Engineer: What is the target, and where is its site?

Analyst: It is an Activator of Hsp90 ATPase homologue 1/2-like C-terminal domain-containing protein, or possibly one domain of it. The site spans helices, strands and loops, with a mix of aromatic, polar and charged side chains.

Engineer: The target sequence is: MVVKTGTIRQRLLIASVTPKEVYSALIDPKKHSAFTGSRATCDPRRGGKFNAWDKYISGKNLELVKGKKIVQEWKTSEWPEDYPSSILELTFTRKKGGTELRMVHSKVPASQVAKYSEGWGTSYWEPLKEYFGRTVRIETKPKSPKNWEENFSCR

The starting design, a helical minibinder of 91 residues, is: SEEESKYIDELFDFLDKKMDQLFEEFKKELEKGIMDALKYIRLMANVRKMLKRVNEKAMTKEQKKEYKRLTKKLNKKMKEMQKLIKKKKKQ

Predicted complex (target, then binder):
Amino acid sequence: MVVKTGTIRQRLLIASVTPKEVYSALIDPKKHSAFTGSRATCDPRRGGKFNAWDKYISGKNLELVKGKKIVQEWKTSEWPEDYPSSILELTFTRKKGGTELRMVHSKVPASQVAKYSEGWGTSYWEPLKEYFGRTVRIETKPKSPKNWEENFSCR
Amino acid sequence: SEEESKYIDELFDFLDKKMDQLFEEFKKELEKGIMDALKYIRLMANVRKMLKRVNEKAMTKEQKKEYKRLTKKLNKKMKEMQKLIKKKKKQ
């Protein structure tokens, strides 16, 4: 079956962490589950299967270079069974101040490109940055509830 | 202190209402598709992060009871969200 597809390209800097730390957060299922808030599994070898978001996302590892690159077949449970998997490529590069993550998500069904582009930000990159940021104890001083709402905003 | 106790009570009331709001938004967005609803799972998990950051030694006995109630409510809501996603996957 031939399906019109597109490519999503994103990159971001994650402060104060190494490429190996970012790589590990995406591959280690305990870390992945912690930052997304949802269950993930991963057999961390070439050919190993993975899932995320309680099996909503699933696929197979095509290439794993520790601390440098992840390439996966990637699909969601919303895709018909006969749809070919997309290809997710993540690369991690040491930069001054942290790690640059580059993503190329190719062969994404064209109708899903906009939605998944936003979804990567809200469901992966924002949580991942939060996971690596310092956790601050809730202040005991009286504070406006407006500050609490910031924990429930998406961009 | 009295200020600390008032702050904790207000935070718990906020989180209690927020869980209900997030669950309703999750259900609304889930009708559109699973991807549309995923962010609400993460946002619901942020309730746990905020609950865990409250210093237990700063809580009264009544606040410790409320903390346990909110934690149980959160666990139930997250289980319900997972069940609804599984049901949607089969459709």

What are the comparisons based on?

Analyst: All structures and outcomes here are computed, not measured. Each variant is built on the best design so far and compared with it.

Engineer: How does the K86E variant bind compared with the starting design?

Analyst: About equally, by prediction. The edit reverses a charge in the binder's third helix, but neither version settles into a reliable position on the target, so there are no contacts to compare. The edit is dropped.

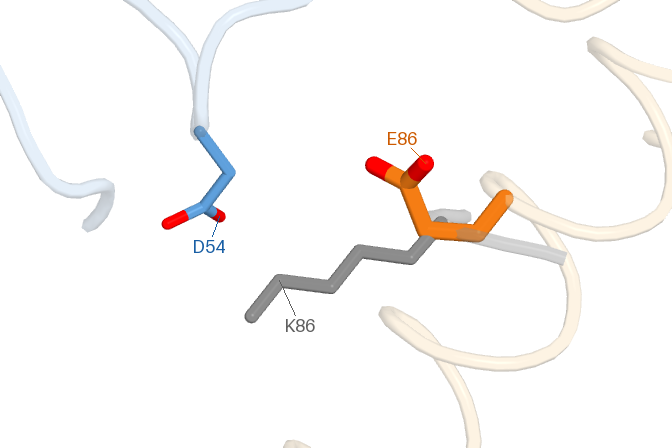
K86E is shown near target Asp54, with the old side chain gray, the new one orange and the target's residues blue. In every panel, a dashed line is a polar contact in that particular model; the text goes by what most predictions agree on, which may be fewer bonds.

Engineer: Is the binder improved by Y7F+L38E+I41E+N55R?

Analyst: It appears not; predicted binding worsens. The first helix loses a hydroxyl, two hydrophobic side chains in the second become acidic, and a loop gains a positive charge. With four edits together and no dependable placement, none can be singled out. All are discarded.

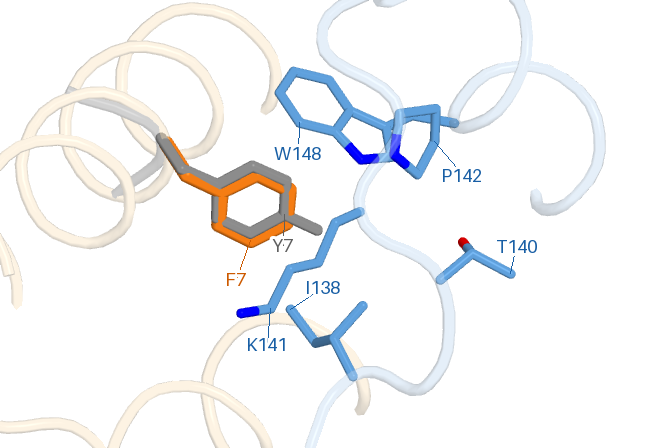
Y7F is shown with target Ile138, Thr140, Lys141, Pro142 and Trp148, the old binder laid onto the new pose.

Engineer: Does Q82L hurt or help binding?

Analyst: It hurts, in the prediction. Leucine replaces a side chain that can hydrogen bond in the third helix, but the docking is too uncertain to show whether that is the cause. Binder Gln82 stays.

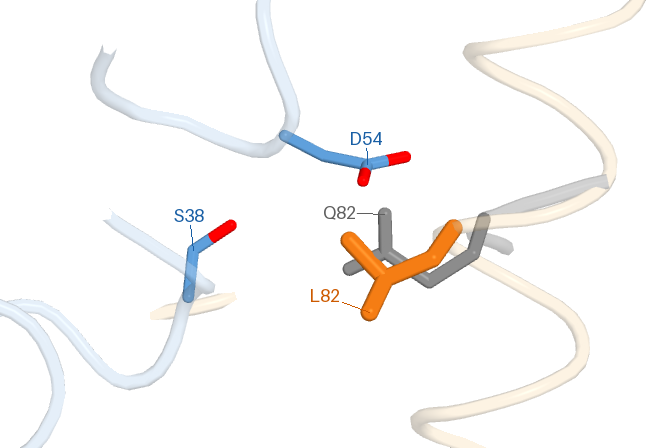
Q82L is shown with target Ser38 and Asp54.

Engineer: Does binding get worse or better with E4S?

Analyst: Most likely neither, as modelled. Removing a negative charge near the start of the first helix leaves the binder's placement unresolved, and the edit is not kept.

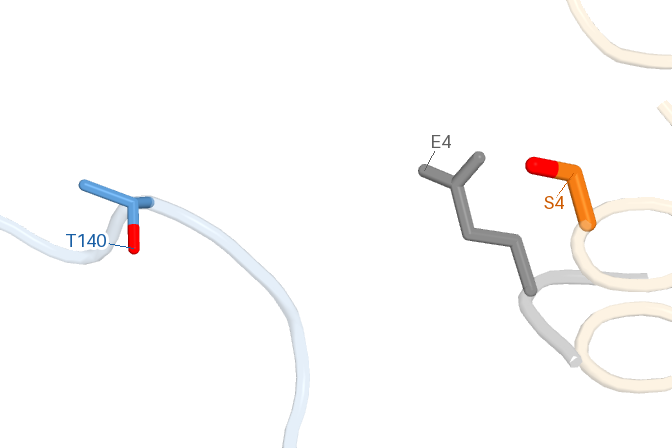
E4S is shown with target Thr140.

Engineer: What would you expect from F14P+L15F+M50S+R53Y?

Analyst: Expect weaker binding. Proline tends to disrupt a helix, so F14P in the first helix is a suspect, as is the hydrophobic bulk that M50S removes from the second. Neither is tested alone, and there are no trustworthy contacts to consult. The starting design stands.

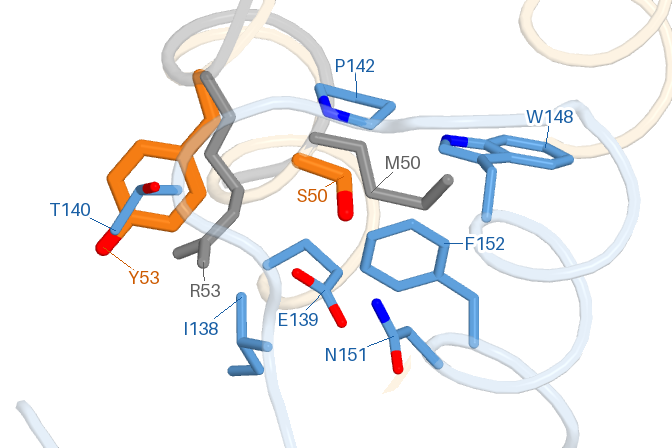
R53Y and M50S are shown with target residues including Pro142, Trp148, Asn151 and Phe152, the old binder laid onto the new pose.

Engineer: Would L43M hurt the binder's grip?

Analyst: No, predicted binding holds steady. One hydrophobic side chain replaces another in the second helix, and the binder still finds no definite seat. The edit is left out.

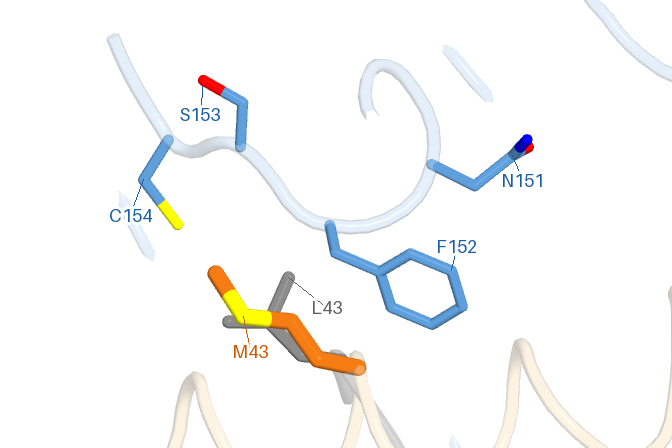
L43M is shown with target Asn151, Phe152, Ser153 and Cys154.

Engineer: How does the K18R variant compare?

Analyst: It is predicted to bind much as the starting design does. The swap preserves a positive charge in the first helix and leaves the docking uncertain, so binder Lys18 remains.

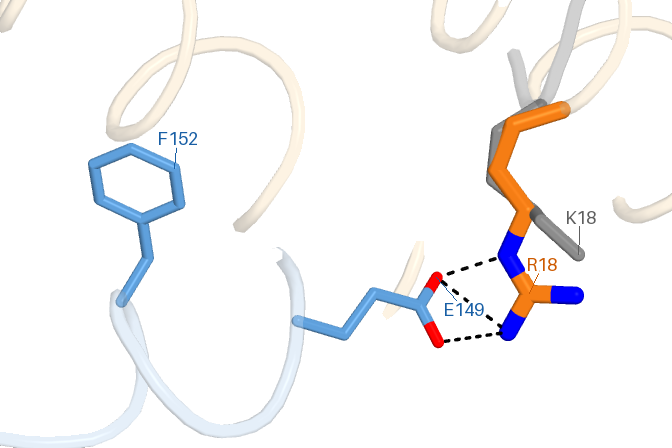
K18R is shown with target Glu149 and Phe152.

Engineer: Does R42S improve the binder?

Analyst: It appears not; the prediction hardly changes. The second helix loses a long, charged side chain, but without a settled interface that says little about the position's worth. Binder Arg42 stays.

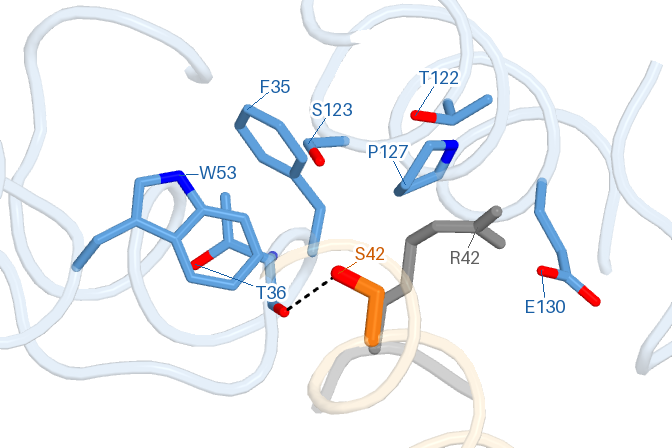
R42S is shown with target residues including Trp53, Thr122 and Ser123.

Engineer: Does E10Q help or hurt?

Analyst: Neither, by computation. It removes a charge from the first helix while keeping the side chain's shape, and the placement remains doubtful. The starting design is still the best design so far.

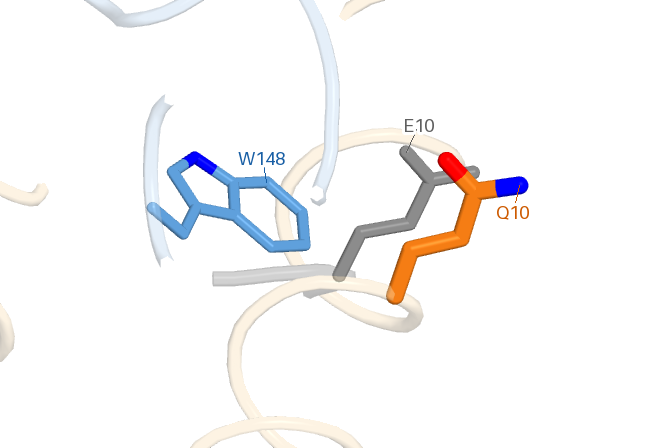
E10Q is shown with target Trp148.

Engineer: Is binding better or worse with A37S?

Analyst: Far better, the prediction says, and the binder now has a well-defined position. Binder Ser37, in the second helix, rests against target Glu78 and hydrogen bonds to it. Serine adds a hydroxyl with little extra bulk, which suits an acidic neighbor and may be what fixes the orientation. The edit is carried forward.

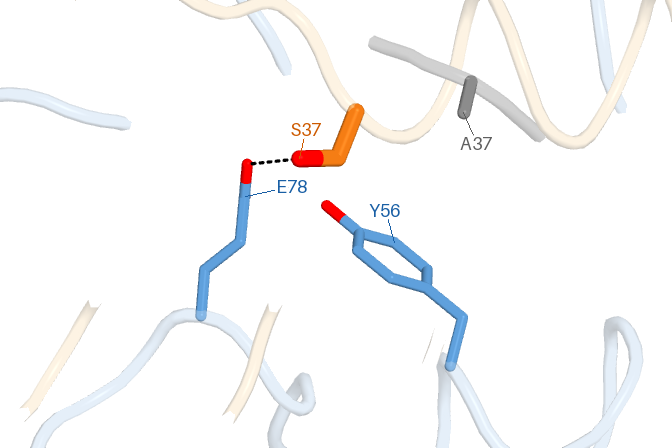
A37S is shown with target Tyr56 and Glu78.

Engineer: What should I expect if K52R is added?

Analyst: Expect stronger binding. Binder Lys52, farther along the second helix, has no lasting contact with the target. Arginine hydrogen bonds to target Ser33, including its backbone, and binder Ala45 gains packing against target Trp53. The charge is unchanged, so arginine's reach and extra hydrogen bond donors probably account for the gain. This becomes the best design so far.

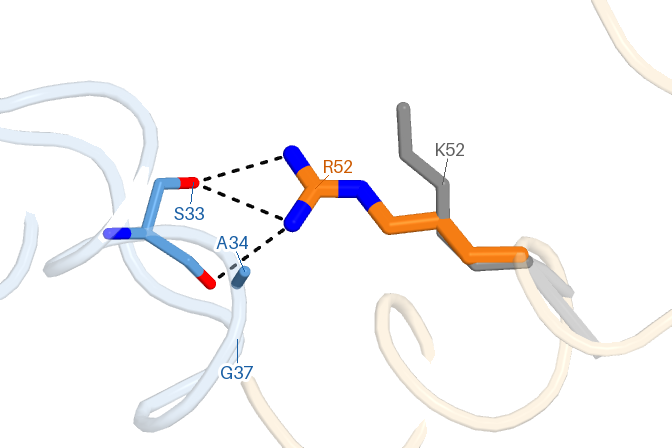
K52R is shown with target Ser33, Ala34 and Gly37.

Engineer: Would L38W weaken the grip?

Analyst: No, it is predicted to improve it greatly. In the second helix, binder Leu38 touches only target Tyr56. Tryptophan lies against target Trp53, Tyr56, Ile57, Trp74, Tyr116, Gly119, Trp120, Ser123 and Tyr124, and hydrogen bonds to Ser123. Nearby, the backbone of binder Met35 gains a hydrogen bond to target Lys115, and binder Ser37 meets target Tyr56.

The likely explanation is an aromatic pocket that leucine leaves largely empty. Tryptophan's broad ring can fill it, while the ring NH offers a polar partner for the serine. The edit is kept.

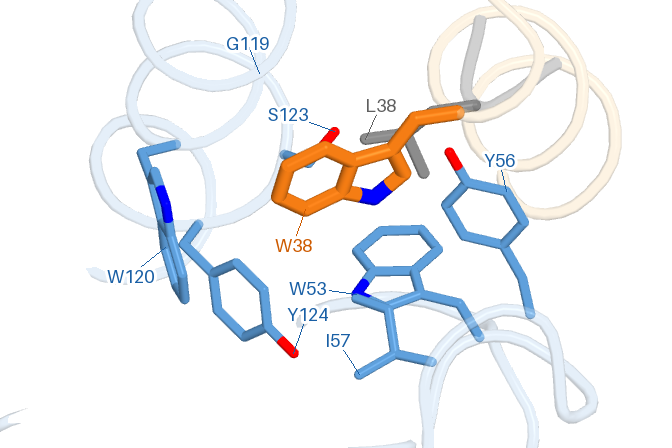
L38W is shown with target Trp53, Tyr56, Ile57, Gly119, Trp120, Ser123 and Tyr124.

Engineer: How does I34D compare with the best design so far?

Analyst: Its predicted binding is about the same. Binder Ile34, in the loop before the second helix, has no regular target partner, whereas aspartate forms a salt bridge with target Lys115. Water may compete for those charges enough to cancel the benefit. The edit is dropped.

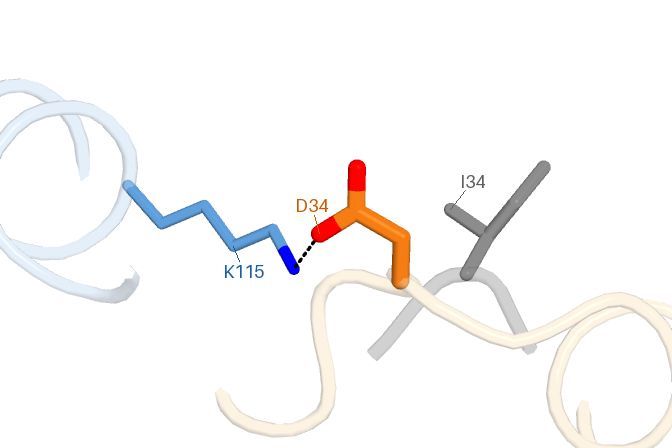
I34D is shown with target Lys115.

Engineer: Is the binder improved by N75D?

Analyst: Apparently not; modelled binding barely moves. Binder Asn75, in the third helix, leans on target Arg39. Aspartate turns that into a salt bridge but also sits near the negative charge of target Asp54, so attraction and repulsion may offset each other. Added packing from binder Glu4, Tyr7 and Arg48 brings no net gain either. Asparagine stays.

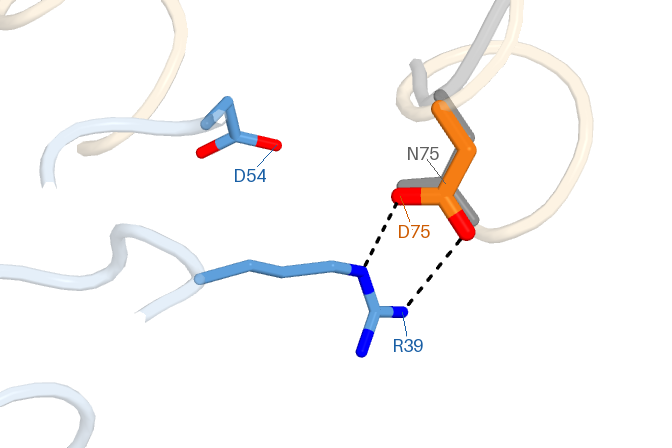
N75D is shown with target Arg39 and Asp54.

Engineer: Does M35V+L43F+K87E+K89V hurt or help?

Analyst: It helps, by prediction. In the loop, binder Val35 keeps methionine's hydrogen bond to target Lys115, as that bond uses the binder's backbone. In the second helix, Phe43 retains leucine's contact with target Phe152 and extends to Ser153. In the third, neither Lys87 nor Glu87 has a steady target contact.

Binder Val89 gives up lysine's salt bridge with target Glu81 and its hydrogen bonds to the backbone of Ser77 and Trp79, but still touches Glu78 and adds Pro80. Binder Asn46, Arg48 and Asn75 lose some packing. Better nonpolar fit at positions 43 and 89 might outweigh the losses, though no edit can be credited alone. All four are carried forward.

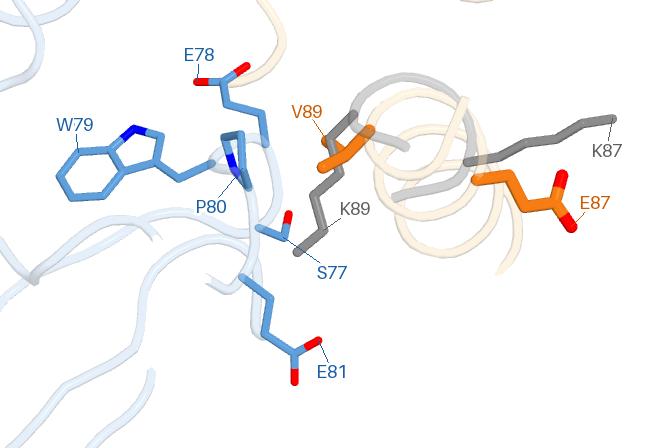
K89V and K87E are shown with target Ser77, Glu78, Trp79, Pro80 and Glu81.

Engineer: Does binding get worse or better with M50K?

Analyst: Neither, in the prediction. Binder Met50, in the second helix, lies against target Trp148, Asn151 and Phe152. Lysine keeps those contacts, presumably through its long carbon chain, and adds a hydrogen bond to Asn151. Binder Phe43 and Asn46 gain packing nearby. The cost of putting a charge beside the rings may cancel these gains, and the edit is not adopted.

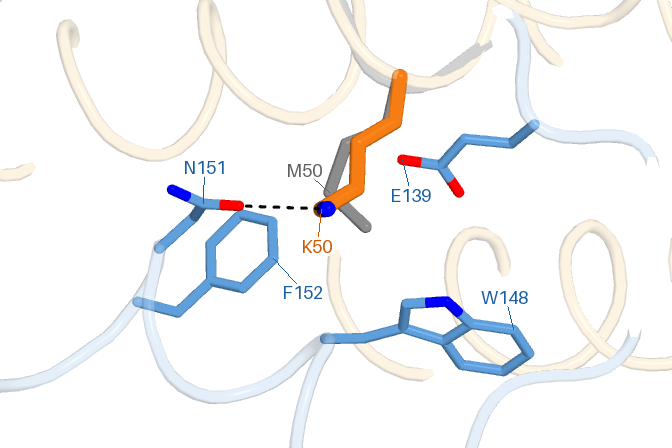
M50K is shown with target Glu139, Trp148, Asn151 and Phe152.

Engineer: What would you expect from Y7E?

Analyst: Expect roughly unchanged binding. Binder Tyr7, in the first helix, rests on target Lys143 and Trp148, while glutamate only grazes Trp148. Losing that packing costs little, which suggests it is peripheral. The best design so far keeps its tyrosine.

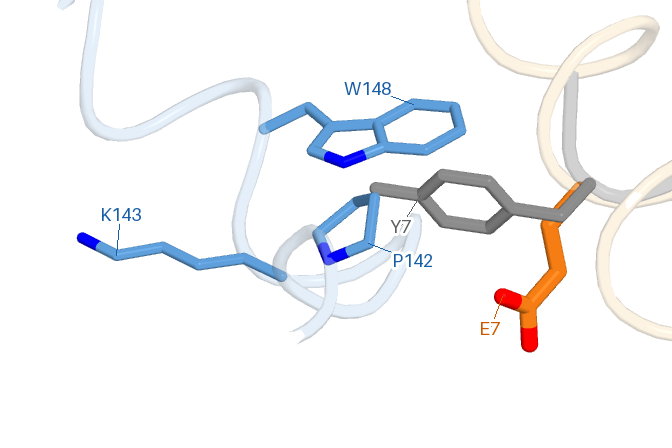
Y7E is shown with target Pro142, Lys143 and Trp148.

Engineer: Would A45K hurt the grip?

Analyst: Yes, predicted binding is far weaker. Binder Ala45, in the second helix, nestles against target Gly37, Ser38 and Trp53. Lysine gains a salt bridge with target Asp54 but loses the Trp53 contact. Binder Arg48 loses its own bridge to Asp54, and binder Arg42 its hydrogen bond to target Ser123.

Binder Asn46 gains contact with target Phe152, and binder Arg48 no longer sits near the like charge of target Arg39, but these do not compensate. The long side chain probably crowds a tight spot and displaces Arg48 from its partner. The edit is discarded.

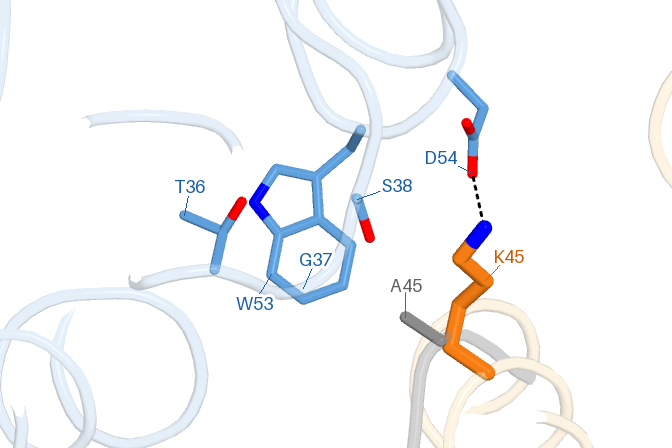
A45K is shown with target Thr36, Gly37, Ser38, Trp53 and Asp54.

Engineer: Which design is best overall?

Analyst: The one carrying M35V+A37S+L38W+L43F+K52R+K87E+K89V. It is predicted to bind far better than the start, with a confidently modelled interface.

Its sequence is: SEEESKYIDELFDFLDKKMDQLFEEFKKELEKGIVDSWKYIRFMANVRKMLRRVNEKAMTKEQKKEYKRLTKKLNKKMKEMQKLIKEKVKQ

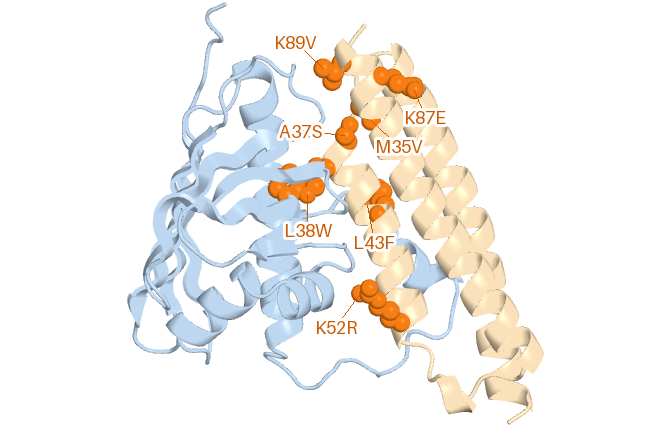
The whole final complex is shown with the target pale blue, the binder pale orange and the side chains that differ from the start as orange spheres.

Engineer: What does this target want from a binder?

Analyst: The predictions favor an interface centered on the binder's second helix: tryptophan at 38 for the target's aromatic pocket, a small hydrogen bond donor at 37 for target Glu78, and a small side chain at 45 against target Gly37, Ser38 and Trp53. Binder Arg42 and Arg48 add polar links to target Ser123 and Asp54. Arginine is favored at 52, although its bonds to target Ser33 are not evident in the final complex.

On one flank, binder Leu11, Phe14, Leu22, Phe43, Val47 and Met50 cover target Trp148 and Phe152 with hydrophobic side chains, while binder Lys18 pairs with target Glu149. On the other, binder Gln82 hydrogen bonds to target Ser77, and binder Ile85 and Val89 rest on the same loop. These roles come mostly from modelled contacts rather than isolated edits. Position 7 tolerates losing its ring, and position 50 accepts lysine.

The predictions argue against a long, charged side chain at 45 and, less clearly, leucine at 82. They also give no reason to add a charge just for a salt bridge: those made at 34 and 75 bring no gain, and the one at 45 comes with a large loss.